# Refining a minibinder against a BolA family transcriptional regulator

The target is a BolA family transcriptional regulator from Pseudomonadota, or possibly one domain of it.

Target sequence: MSIIYKVIEEKIINKLKPDVLIISDVSHLHKGHKGVLGMDLDETHFDIKIVSDIFINKSRIERQRIIYKLLKKELDERIHALSLDLSTVREDESKKN

Starting binder: SQEEEDERLLERVLANNGGNIVVYPNPSDLEEGFRRFLEQAKKSGLSEEEARRAFRALQRLIQ

All structures and effects on binding are a prediction model's estimates, presumably reasonable but never measured.

## Trial 1: I62L

Ile62, in the binder's third helix, rests against target Tyr68. With leucine here, the design is predicted to bind better and becomes the reference, the design against which further replacements are judged. Leu62 keeps the contact, and binder Leu58 now reaches Tyr68 too. Moving the side-chain branch probably lets the helix settle more closely against the ring.

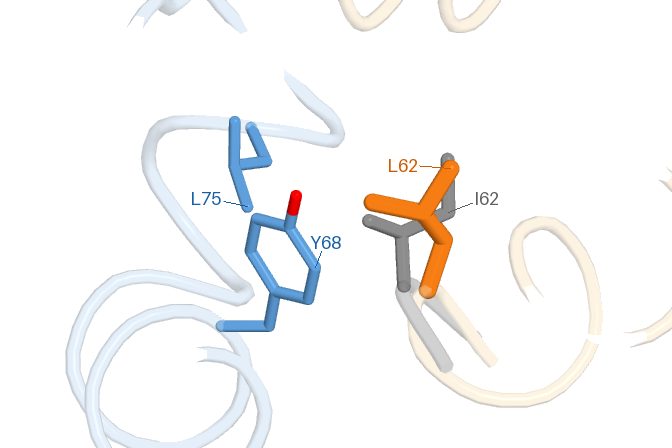
I62L beside target Tyr68 and Leu75, with the old side chain gray, the new one orange and target residues blue. Here and below, any dashes link polar atoms that lie close in one sampled model; some don't hold up in repeat predictions, and the text doesn't count them.

## Trial 2: L58F

Binder Leu58 meets target Tyr68 from one helical turn before Leu62. Phenylalanine is predicted to bind worse, so leucine stays. Phe58 still touches Tyr68, and hydrogen bonds appear elsewhere, but the backbone of binder Gln63 loses its hydrogen bond to target Lys72. The ring may displace the end of the helix.

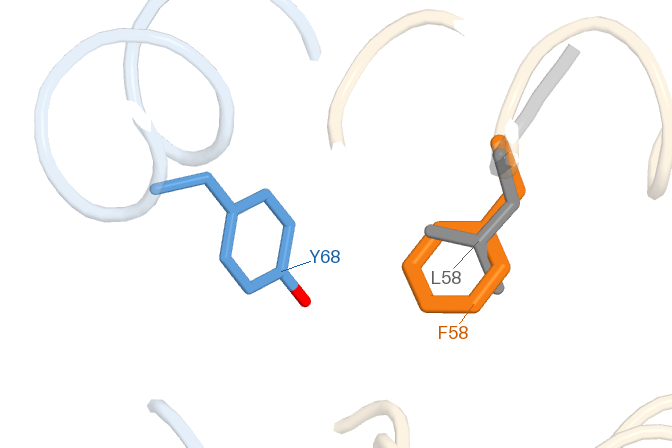
L58F next to target Tyr68.

## Trial 3: R36E and L61M

Arg36, in the binder's second helix, grazes target His30, while Leu61, in the third, lies against target Ile61, Arg65 and Tyr68. The pair is predicted to bind far worse and is dropped. Glu36 has no lasting contact, and Met61 keeps leucine's partners and adds target Gln64. Hydrogen bonds from binder Glu11 to the target Ile61 backbone and from binder Gln63 to target Lys72 disappear. Either the charge reversal or the more flexible methionine could be responsible.

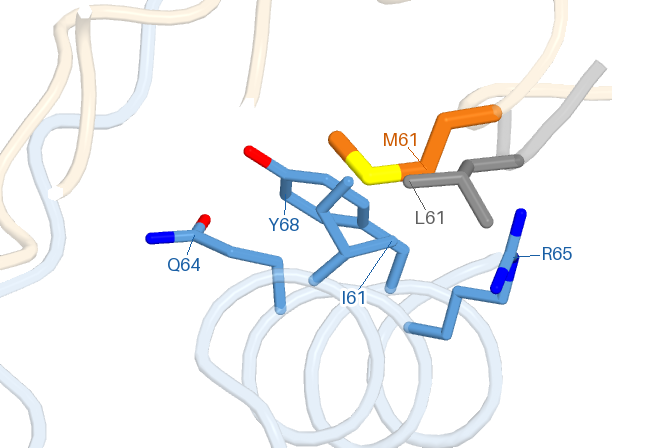
L61M among target Ile61, Gln64, Arg65 and Tyr68.

## Trial 4: L58I and L62F

Both binder leucines contact target Tyr68. Predicted binding is worse with the two replaced, and the reference stands. Ile58 loses steady contact, while Phe62 spans target Tyr68 and Leu75. Binder Glu11 gains a salt bridge to target Arg60, but it and binder Leu61 stop packing against target Ile61, and the bond to target Lys72 goes. The helices apparently seat differently.

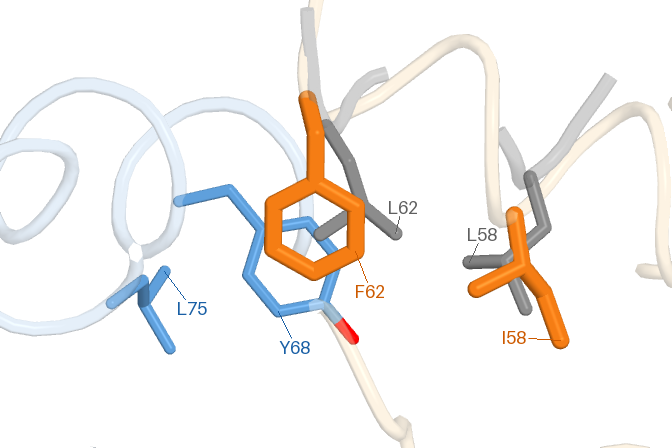
L62F and L58I near target Tyr68 and Leu75.

## Trial 5: L62A

This replacement trims binder Leu62, a neighbor of target Tyr68, to a methyl group. The variant is predicted to bind far worse and is discarded. Ala62 still touches Tyr68, but the hydrogen bonds to target Ile61 and Lys72 are lost, and binder Pro25 leaves target His80. Alanine probably fills too little space to support the surrounding interface.

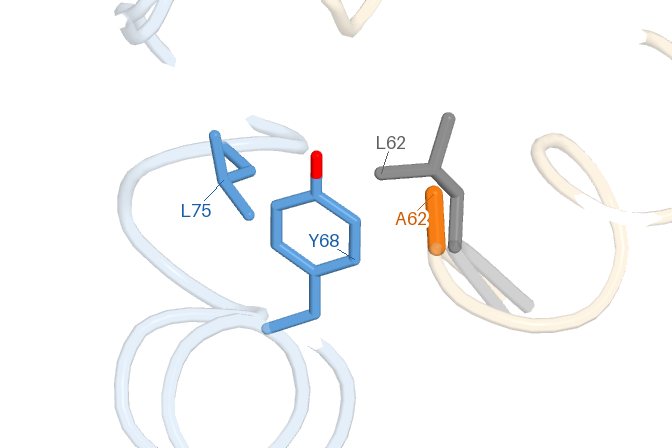
L62A beside target Tyr68 and Leu75.

## Trial 6: N26Q

Asn26, in the loop after the binder's strand, has no lasting contact with the target. Glutamine is predicted to bind better and joins Leu62 in the reference. Gln26 hydrogen-bonds to the backbone of target Leu75, Asp76 and Ile79 and lies against His80. One extra methylene seems to bring the amide within reach of backbone groups at the end of a target helix.

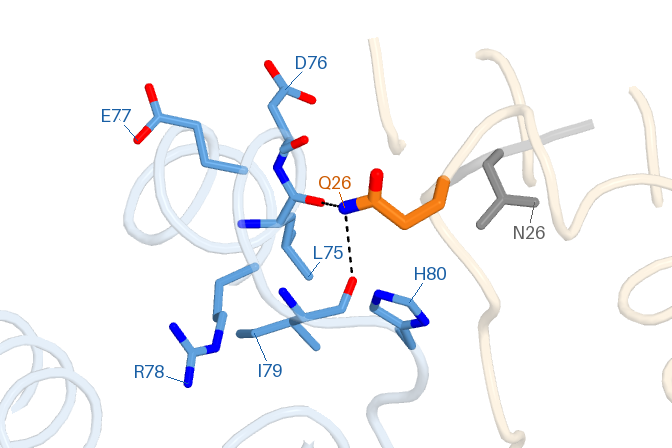
N26Q with the target segment from Leu75 to His80.

## Trial 7: Q26T

Threonine now replaces binder Gln26, which bonds to that stretch of target backbone. The prediction is for worse binding, so glutamine is retained. Thr26 merely brushes target Ile79, and binder Val23 loses its packing against target Tyr68 and Leu82. Like asparagine, threonine is polar but probably too short to bridge the gap.

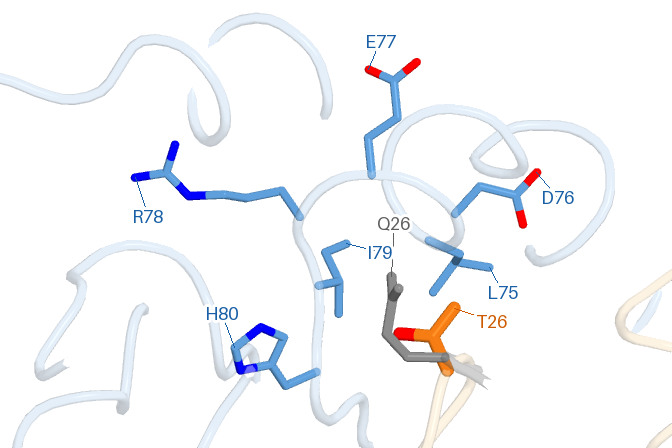
Q26T with target Leu75 through His80.

## Trial 8: G19W and I21S

The backbone of binder Gly19, in a loop, hydrogen-bonds to target Gln64, and binder Ile21 skims the target strand from Leu82 to Leu84. Together the replacements are predicted to bind far worse, and neither is kept. Trp19 trades the hydrogen bond for packing against target Arg60 and Arg63, while Ser21 bonds to target Gln64, Tyr68 and the Leu84 backbone. However, binder Leu14 leaves target Ile61, and binder Val23 no longer packs against target Leu82. The new contacts may not repay this lost hydrophobic packing.

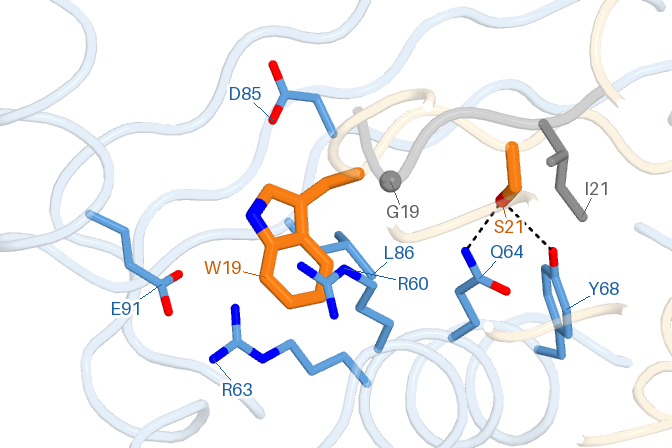
G19W and I21S amid target residues including Arg60, Arg63, Gln64 and Tyr68.

## Trial 9: I21Y and Q63N

Binder Ile21 lightly touches the target strand, as the binder's terminal Gln63 does target Lys72. This design is predicted to bind far worse and is set aside. Both new residues keep those faint contacts, while binder Gly19 loses its bond to target Gln64. The contacts do not readily explain so large a drop.

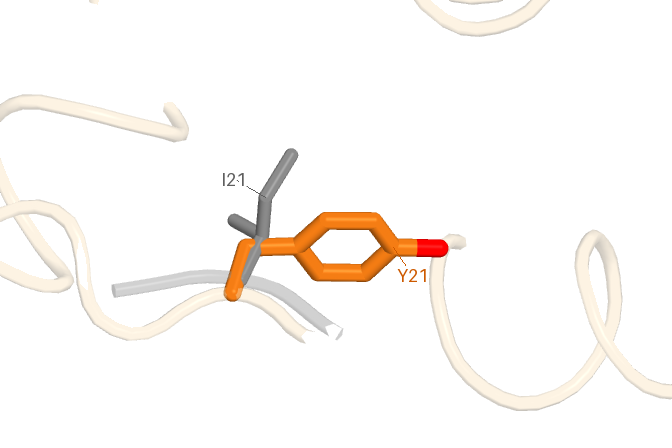
I21Y, with no target residue near enough to draw.

## Trial 10: E7L and L14F

In the binder's first helix, Glu7 touches target Ile61 and forms a salt bridge with target Arg65, and Leu14 nestles among target Arg60, Ile61 and Gln64. Predicted binding is worse, leaving the reference unchanged. Phe14 keeps the same partners, whereas Leu7 hardly reaches the target. The missing salt bridge is a plausible cause, though the bulk of Phe14 cannot be excluded.

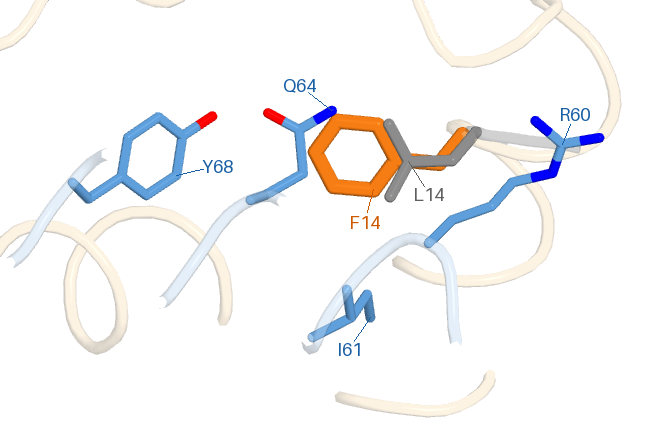
L14F beside target Arg60, Ile61, Gln64 and Tyr68.

## Trial 11: L61F

Binder Leu61, which contacts target Ile61, Arg65 and Tyr68, is now replaced alone. Phenylalanine is predicted to bind worse and is not adopted. It touches the same residues, but binder Glu7 loses its salt bridge to Arg65. The ring may nudge that arginine out of position.

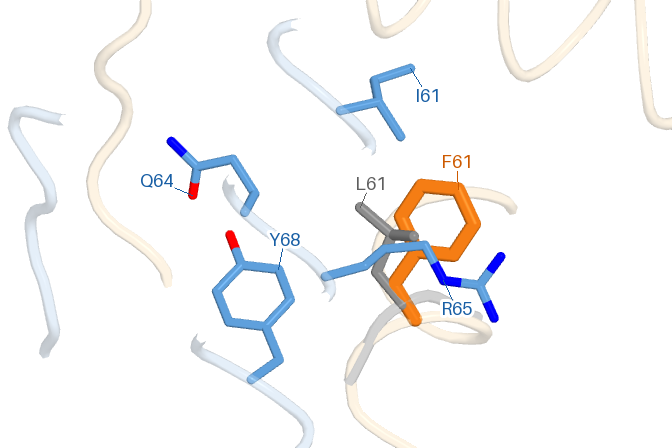
L61F among target Ile61, Gln64, Arg65 and Tyr68.

## Trial 12: V23T and P25Y

Binder Val23 pairs its backbone with target Leu82 and packs against Leu82 and Tyr68. Binder Pro25 sits against target Leu75, Ile79 and His80. Far worse binding is predicted for the double replacement, which is dropped. Thr23 keeps the strand pairing and hydrogen-bonds to Tyr68 but gives up the packing. Tyr25 bonds to target Lys72, Asp76 and His80, while binder Gln26 loses its bonds to the target backbone. Compact nonpolar side chains probably suit this patch better.

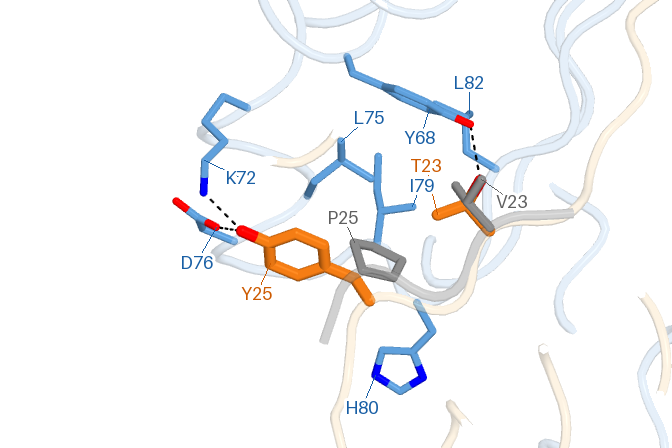
V23T and P25Y with target residues including Tyr68, Lys72, Asp76, His80 and Leu82.

## Trial 13: L14M and G18A

Binder Leu14 contacts target Arg60, Ile61 and Gln64, while Gly18, in a binder loop, has no steady partner. The variant is predicted to bind about as well as the reference, which is retained. Met14 keeps leucine's contacts, Ala18 makes none that last, and binder Gly19 loses its bond to target Gln64. Methionine appears to be an adequate hydrophobic substitute here.

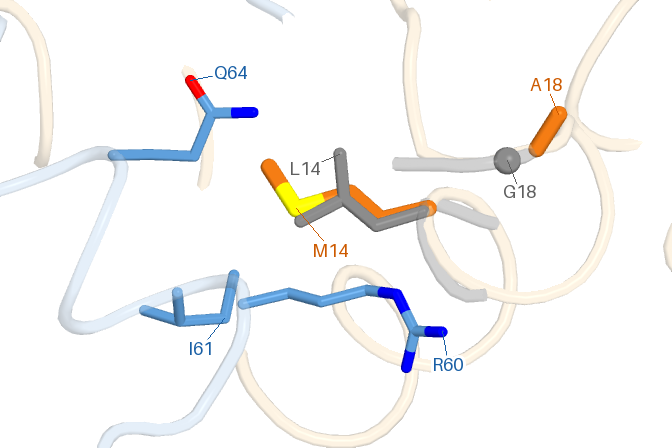
L14M and G18A near target Arg60, Ile61 and Gln64.

## Trial 14: Y24S

Tyr24, just past the binder's strand, covers target Ala81. With serine the design is predicted to bind far worse, so tyrosine stays. Ser24 hydrogen-bonds to the backbone of target His80 but loses the Ala81 contact. That bond is likely a poor exchange for the surface a ring buries.

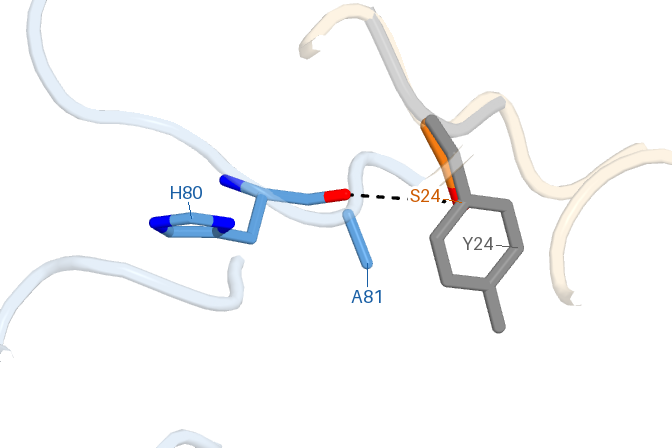
Y24S beside target His80 and Ala81.

## Trial 15: D29S and L61Y

Asp29, in a binder loop, grazes target His80, and binder Leu61 lies against target Ile61, Arg65 and Tyr68. The pair is predicted to bind far worse and is discarded. The binder cannot be placed reliably on the target, so no new contacts can be described. A poorly fitting ring at position 61 would agree with L61F, but D29S may also contribute.

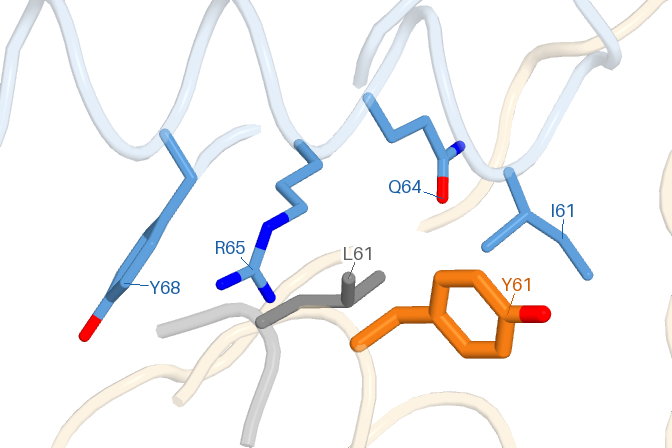
L61Y with target Ile61, Gln64, Arg65 and Tyr68.

## Trial 16: N20V and V22K

Asn20, just before the binder's strand, touches target Asp85, while Val22, within it, skims target Ala81 to Ser83. This design is predicted to bind better, and both replacements enter the reference. Val20 contacts target Leu84 as well as Asp85. Lys22 lies across target Ala81 and Ser83 and hydrogen-bonds to target His30. Both plausibly extend the packing along the target strand, but their contributions cannot be separated.

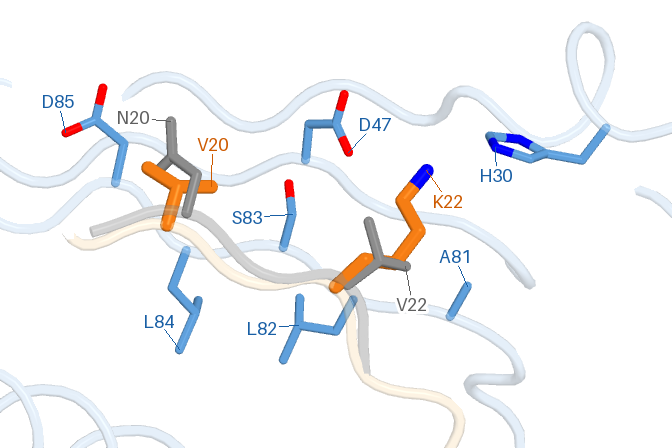
V22K and N20V with target His30, Asp47 and Ala81 through Asp85.

## Trial 17: E3I

Glu3, early in the binder's first helix, makes no sustained target contact. Predicted binding is essentially unchanged with isoleucine, and the reference keeps glutamate. Ile3 finds no partner either, presumably because it lies outside the interface.

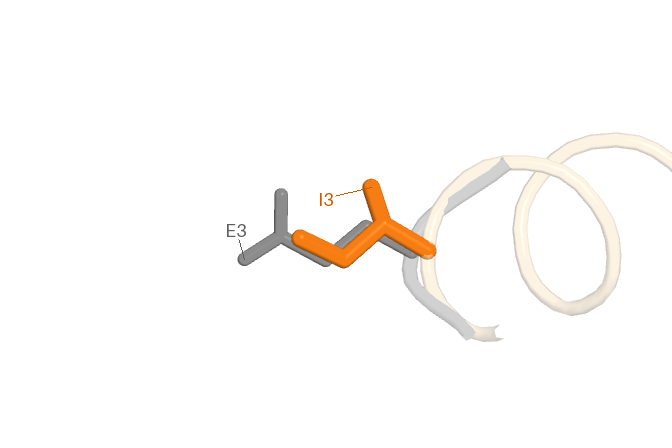
E3I, with no target residue close enough to show.

## Trial 18: E32V and K42R

Neither Glu32 nor Lys42, both in the binder's second helix, steadily engages the target. The variant is predicted to bind much as before and is not carried forward. Val32 and Arg42 also lack lasting contacts, which probably explains the neutral result.

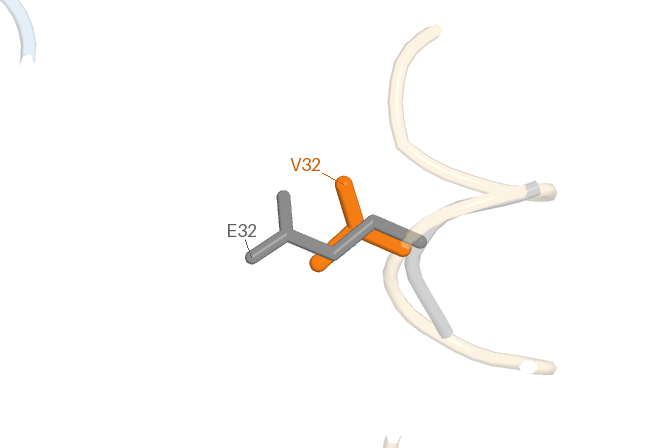
E32V, with no target residue within drawing range.

## What the target wants from a binder

The best design is the reference from trial 16, carrying N20V, V22K, N26Q and I62L. It is predicted to bind far better than the starting binder, and its interface is modelled with confidence.

Final binder: SQEEEDERLLERVLANNGGVIKVYPQPSDLEEGFRRFLEQAKKSGLSEEEARRAFRALQRLLQ

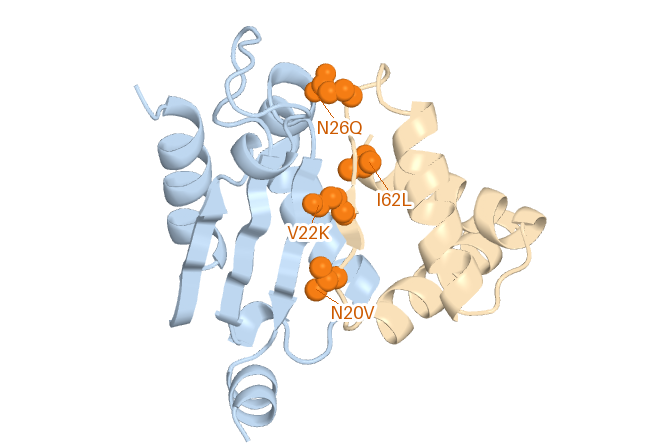
The final complex, with the target pale blue, the binder pale orange and side chains that differ from the start as orange spheres.

The predictions favor a binder strand that pairs with target Leu82 and packs closely around it. On the binder, that means compact nonpolar Val23 and Pro25, an aromatic Tyr24 over target Ala81, and the combination of hydrophobic Val20 with long, polar-tipped Lys22. Position 26 does best with glutamine, whose amide reaches the target backbone where asparagine and threonine fall short.

Along the target helix from Arg60 to Tyr68, the predictions favor leucines at binder positions 58, 61 and 62, and leucine or perhaps methionine at 14. Binder Glu7 and Glu11 border this patch with salt bridges to target Arg65 and Arg60, respectively.

The predictions discourage rings at binder positions 58 and 61 and small side chains at 24 and 62. Replacing Glu7, Gly19, Ile21, Val23 or Pro25 also looks risky, although that evidence comes only from paired replacements. The replacements at positions 3, 32 and 42 offer no predicted gain. In general, new hydrogen bonds appear to help when they add to existing packing, and seldom when they come at its expense.